Antibody Fv variants against an ABM domain-containing protein

The target was an ABM domain-containing protein from Bacillales.

Target sequence: MSETNFAIALYRPNPGKENELRAIVKEHEPALRQEGLITEHPLTRLEGADGTIIEMFEWKSAEAMHQAHKSPVIWPIWERMMAVAEMANLASLQEANQPFPNFKRLEL

Starting Fv, with heavy (HC) and light (LC) chains each numbered sequentially: VH: EVQLVQSGAEVKKPGSSVKVSCKASGYSFLKYAIHWVRQAPGQGLEWIGEIFPLSDITNYNQKFKDRATLTVDKSTSTAYMELSSLRSEDTAVYYCARVVTTTKYYGGLGIWGQGTLVTVSS VL: DIQMTQSPSSVSASVGDRVTITCKASQGISNELAWYQQKPGKSPKLLIYAGNNLASGVPSRFSDSGSGTDFTLTISSLQPEDFATYFCQQYKSLLWTFGGGTKVEIK

Computed backbone of the complex, before any changes:
Amino acid sequence: MSETNFAIALYRPNPGKENELRAIVKEHEPALRQEGLITEHPLTRLEGADGTIIEMFEWKSAEAMHQAHKSPVIWPIWERMMAVAEMANLASLQEANQPFPNFKRLEL
Amino acid sequence: EVQLVQSGAEVKKPGSSVKVSCKASGYSFLKYAIHWVRQAPGQGLEWIGEIFPLSDITNYNQKFKDRATLTVDKSTSTAYMELSSLRSEDTAVYYCARVVTTTKYYGGLGIWGQGTLVTVSS
Amino acid sequence: DIQMTQSPSSVSASVGDRVTITCKASQGISNELAWYQQKPGKSPKLLIYAGNNLASGVPSRFSDSGSGTDFTLTISSLQPEDFATYFCQQYKSLLWTFGGGTKVEIK
């Protein structure tokens, strides 16, 4: 029994790269599940007002989280994301100034 | 050219803390983990831990977990190692190093800083 | 923890000699082993990683052989610039560990 953690990852697309980013992000959940790195809890995708994609998912363990950073399957996906997007801080969301922010669900 | 340039030598008293900087240049800082390794005078190499600049995720040698803190400043492409509650046995040269990463391989430390001597004496 | 046992601790050799250094892991590490060279007062330099992958700029006289737990670094014809200390290191586990080092000295 290992502790699980929820991740909140933010990808702010570079200008004109919104569709390219969405295509890469679509690959992310299947790759994480193929590598056995996340729990069966559904991965949630939201979109901020500025087009930032928010992904929420649960690592199987701290070890799984570290393994993702060294994975020849996962890391290339993250590199491709970084080529077309900024990995943004949670506090950078426009909605972060609201006590009860609402987001549009993003289906990919 | 790919470089890791570390801060200068430090002399510290027991019980104090030290923070060593490691400035990266010539490559995409977010793509590669930074590792910290120390070497006491006349001794071998001892791994302290690693940090991934993309995510700030760290992994520590258990020996140092309670005293070492690895951080990065993405805006300046600089990694930091802070070691607290210093003892005389912490006297060593402290190195930062960048991991080798390819689509096929992960591991080995391909680029090293010049080292920072930390001397702990009463 | 995976312990790395390196032998010998030192070796005296002449230019042109074949030098071998062994490294034994306490558990199987596949090919996730690196070799480093370190000269006095200098940072370590990566020689070999992931089996027989020579790092950039490393001469072909350096090679690695072995499997699982037993690894050998070979310098086929020792040159004056090869007098240094050599370390093996495993990166299979989350805790990275080094061998104790082998000092190669002029005879």

All structures and binding effects described here were computed, not measured.

Variant 1. HC T103E put a negative charge on a CDR-H3 position that only grazed target P72. The predicted verdict was a binder about equivalent to the starting design, which remained the template. The glutamate also just brushed that proline, so the position was probably too peripheral for the charge to matter.

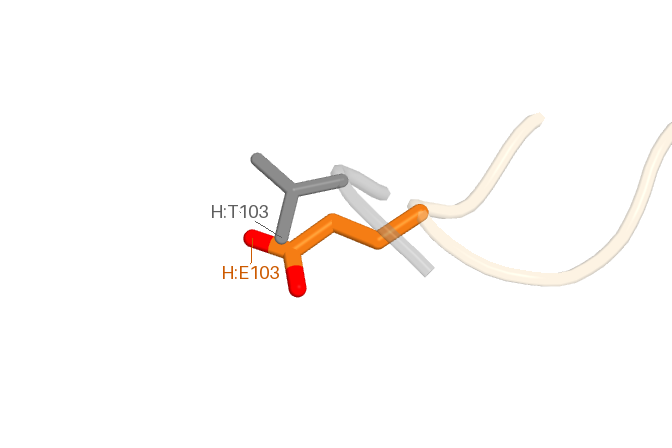
HC T103E, with the old side chain gray and the new one orange; target residues, blue in close-ups, are too distant to appear here. Only one of the repeated predictions is pictured each time, with dashes for its possible hydrogen bonds; a bond that most other predictions lack is treated as absent in the text.

Variant 2. HC F52E replaced a CDR-H2 ring that lay against target H69. With this swap, the target was expected to be held more weakly, and the template stayed. The variant could not be placed reliably, but a carboxylate was presumably a poor substitute for an aromatic face against the histidine.

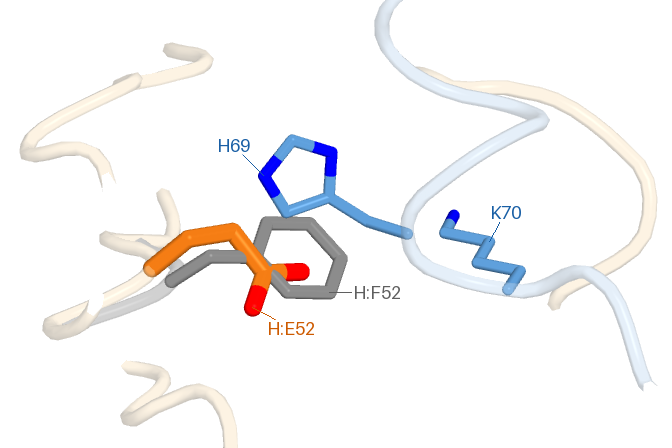
HC F52E, with target H69 and K70.

Variant 3. HC S55A+I57V removed a hydroxyl that hydrogen-bonded to target H69 and shortened a side chain resting on target M65, H66 and H69. The variant was predicted to perform worse than the template and was dropped. Its binding geometry was uncertain, and the missing hydroxyl, the smaller hydrophobic surface or both could have been responsible.

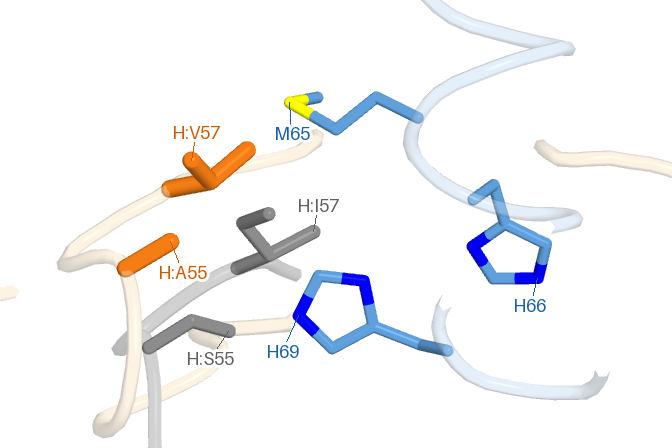
HC S55A+I57V, with target M65, H66 and H69.

Variant 4. HC T58Q changed a residue whose backbone hydrogen-bonded to target H66. Bearing this swap, the Fv bound with about the same computed strength, so the template was kept. The glutamine made no lasting contact, which suggested that the backbone bond contributed little.

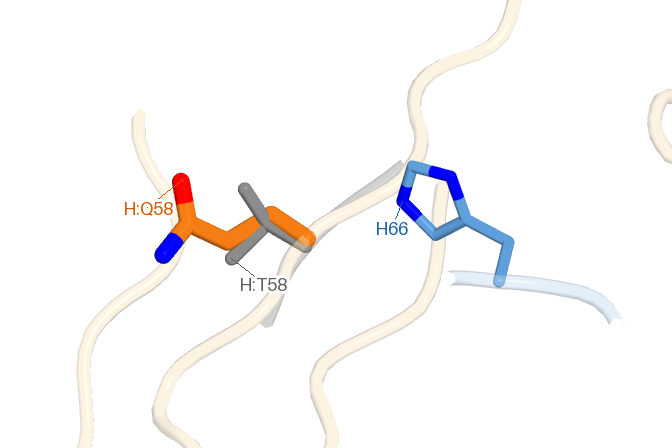
HC T58Q, with target H66.

Variant 5. HC L54F+I57L altered two hydrophobic CDR-H2 residues, the leucine lying on target W75, W78 and M87 and the isoleucine on target M65, H66 and H69. The pair was expected to strengthen the complex and became the template. HC F54 kept the leucine's partners and also reached target M82, while HC L57 touched the same residues as its predecessor. Fuller coverage of the tryptophan and methionine patch was a plausible reason, although neither swap was tested alone.

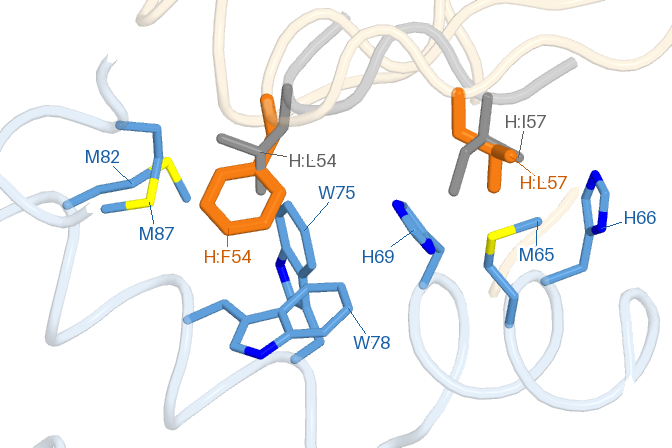
HC L54F+I57L, with target M65, H66, H69, W75, W78, M82 and M87.

Variant 6. HC F52N+F54E exchanged two rings for polar side chains. In the template, the first ring touched target H69 and K70, and the second target W75, W78, M82 and M87. The predicted advantage went to the template by a wide margin. No dependable pose emerged, but losing both aromatic surfaces while presenting a charge to a hydrophobic patch was probably costly.

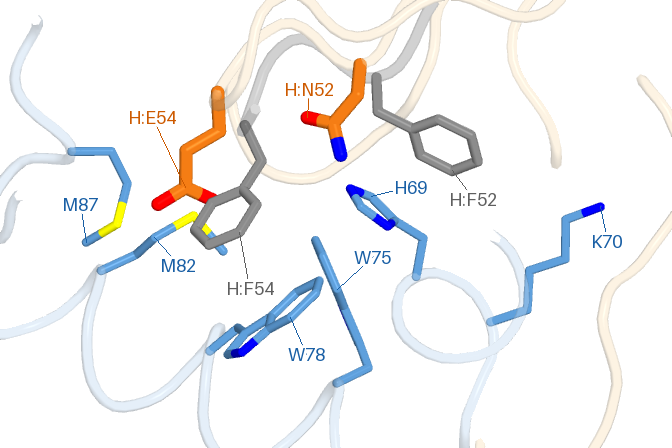
HC F52N+F54E laid onto the template's pose, with target H69, K70, W75, W78, M82 and M87.

Variant 7. HC S55H+L57S enlarged the serine bonded to target H69 and shrank the leucine covering target M65, H66 and H69. The computed verdict was a severely impaired binder, which was set aside. With no trustworthy pose, one could only infer that the new histidine crowded a tight site, that the new serine gave up hydrophobic packing, or both.

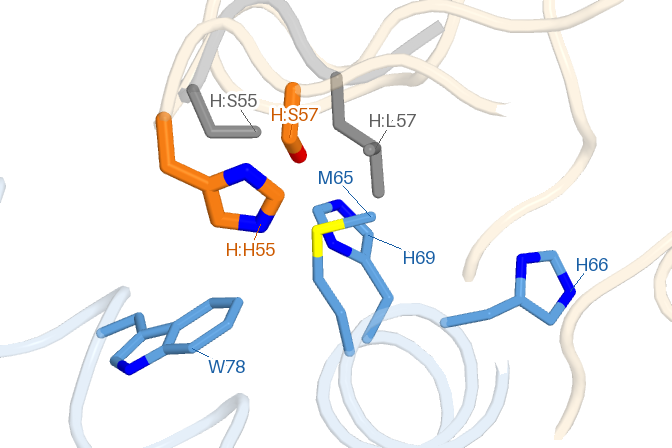
HC S55H+L57S, with target M65, H66, H69 and W78.

Variant 8. HC L57R+Y106N replaced that same leucine and a CDR-H3 tyrosine leaning on target K70. The modelled grip on the target was weaker, so neither swap was adopted. HC R57 still touched target M65 and H69 but not H66, and HC N106 found no stable partner. Target E79 lost a salt bridge to HC K31 and gained a hydrogen bond from HC T102. A charged side chain may have suited the surface around target M65 less well than leucine did.

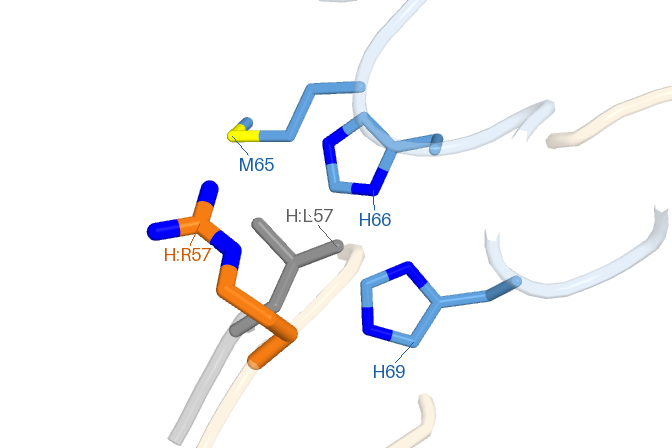
HC L57R, with target M65, H66 and H69.

Variant 9. HC Y106V changed only the tyrosine on target K70. The variant was predicted to perform on par with the template, which was retained. The valine made no persistent contact, and the salt bridge from HC K31 to target E79 disappeared again. Both interactions therefore looked dispensable, pointing to HC L57R as the likelier liability in variant 8, though asparagine need not behave like valine.

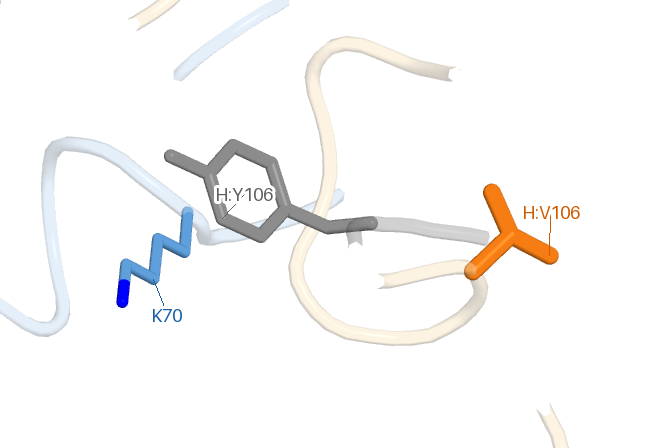
HC Y106V, with target K70.

Variant 10. HC L30Y+S55G swapped a CDR-H1 leucine touching target M82 and the serine that both bonded to and rested against target H69. With these swaps, the Fv was predicted to bind less strongly, and the template stood. HC Y30 still met target M82, whereas HC G55 had no consistent contact. The lost serine interactions seemed the simpler explanation, although the tyrosine could not be excluded.

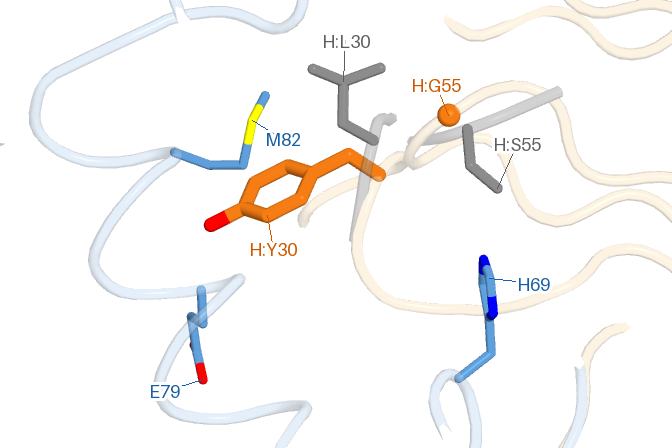
HC L30Y+S55G, with target H69, E79 and M82.

Variant 11. HC S55M+N59I put hydrophobic side chains in place of the serine on target H69 and an asparagine against target H66. The pair was expected to weaken the complex and was not kept. The pose shifted, with HC M55 reaching target W59 and W78 and HC I59 touching target A62 and H66. HC K31 picked up target W75, while HC L57 lost target H66. The new packing apparently did not make up for the lost hydrogen bond and altered fit.

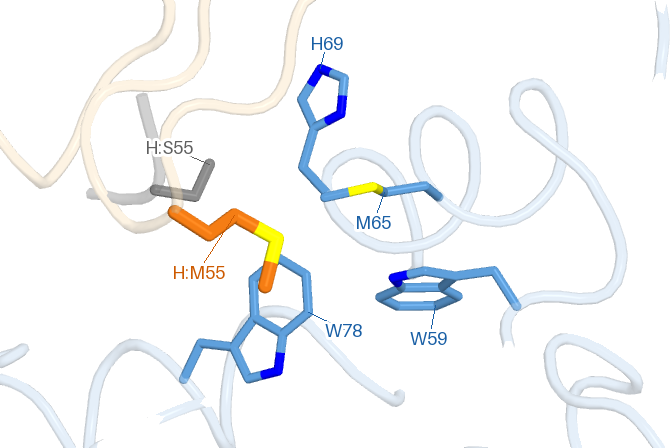
HC S55M, with target W59, M65, H69 and W78.

Variant 12. HC F54M + LC L94T changed the ring on target W75, W78, M82 and M87, along with a CDR-L3 leucine against target H66. The predicted advantage went to the variant, which became the template. HC M54 kept the ring's partners, while LC T94 only skimmed target H66. The contacts did not explain the gain. A flexible methionine may have fitted the patch more closely, but either swap could have been responsible.

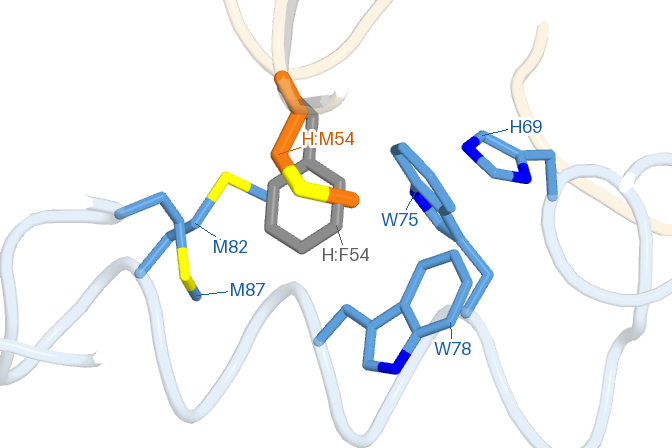
HC F54M, with target H69, W75, W78, M82 and M87.

Variant 13. HC F52L+S55T altered the ring and the hydrogen-bonding serine that both lay against target H69. The predicted verdict was a greatly impaired binder, leaving the template in place. The variant had no reliable pose to inspect. Since the swaps preserved hydrophobicity and a hydroxyl, shape probably mattered: leucine lacks a flat face, and threonine adds a methyl group.

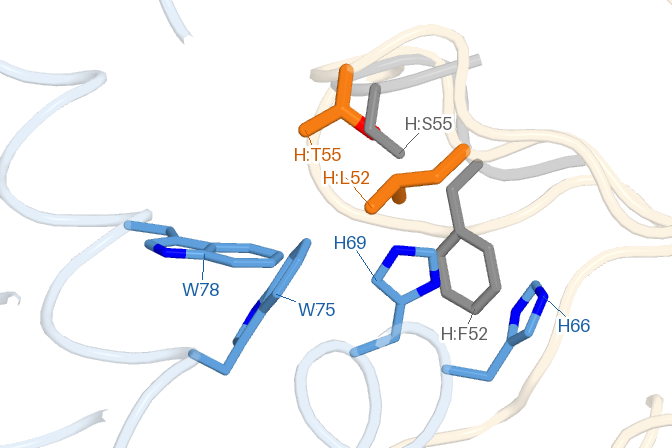
HC F52L+S55T, with target H66, H69, W75 and W78.

Variant 14. HC T101R lengthened a CDR-H3 residue that had no regular contact with the target. With this swap, the target was expected to be held more tightly, and the variant became the template. The arginine hydrogen-bonded to the backbone of target H69 and lay against target W75. Its reach probably accounted for the gain, letting it engage residues that CDR-H2 already held.

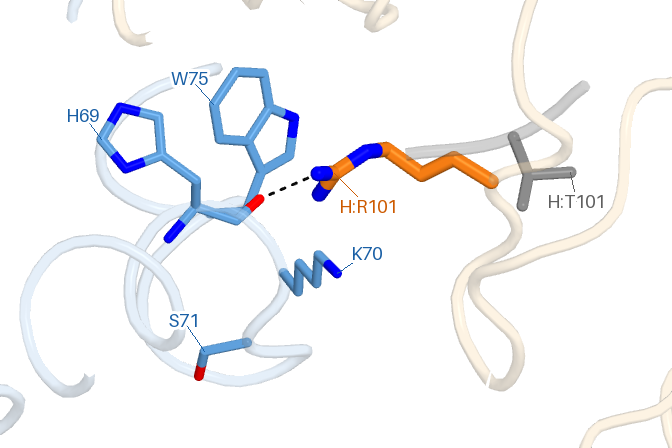
HC T101R, with target H69, K70, S71 and W75.

Variant 15. HC M54S+L57T put small polar residues in place of the methionine on target W75, W78, M82 and M87 and the leucine on target M65, H66 and H69. The computed comparison favored the template, which was kept. HC S54 retained only target M82, while HC T57 kept the leucine's partners. HC T58 gained a backbone hydrogen bond to target H66, and HC S55 stopped packing against target H69. Reduced coverage of the tryptophans was a likely cost, though the swaps were not separated.

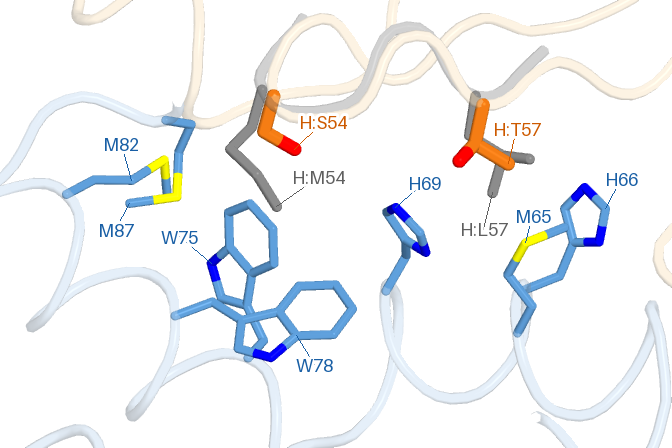
HC M54S+L57T, with target M65, H66, H69, W75, W78, M82 and M87.

The best design was variant 14, carrying HC L54M+I57L+T101R and LC L94T relative to the start. It was predicted to bind far better than the starting Fv, with moderate confidence in the modelled interface.

Final sequence: VH: EVQLVQSGAEVKKPGSSVKVSCKASGYSFLKYAIHWVRQAPGQGLEWIGEIFPMSDLTNYNQKFKDRATLTVDKSTSTAYMELSSLRSEDTAVYYCARVVRTTKYYGGLGIWGQGTLVTVSS VL: DIQMTQSPSSVSASVGDRVTITCKASQGISNELAWYQQKPGKSPKLLIYAGNNLASGVPSRFSDSGSGTDFTLTISSLQPEDFATYFCQQYKSTLWTFGGGTKVEIK

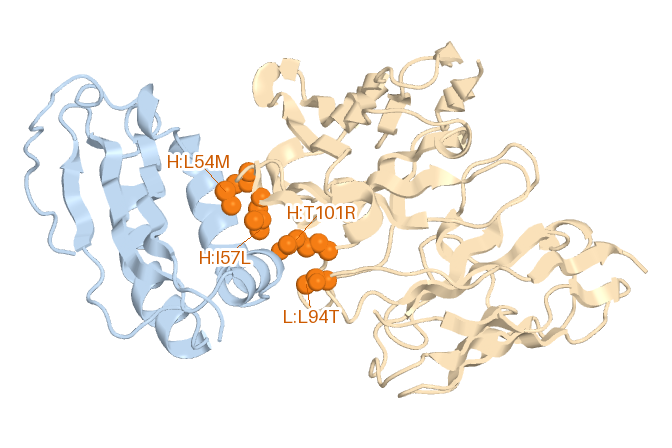
The final complex, with the target pale blue, the Fv pale orange and side chains that differ from the start as orange spheres.

Overall, the predictions favored a binder that surrounded target H69 and covered the neighboring hydrophobic patch, mainly through CDR-H2. Against that histidine, they preferred the flat ring of HC F52 and the small hydroxyl side chain of HC S55, with HC R101 reaching its backbone and target W75. Every variant that replaced HC F52 or S55 fared worse, although the serine was never changed alone. HC position 54 did best with a sizeable hydrophobic side chain on target W75, W78, M82 and M87, and HC position 57 with an aliphatic one such as leucine on target M65, H66 and H69. HC positions 58, 103 and 106 each tolerated a single swap. The predictions argued against charged or small polar residues at HC positions 52, 54 and 57, and against enlarging HC S55 or removing its hydroxyl.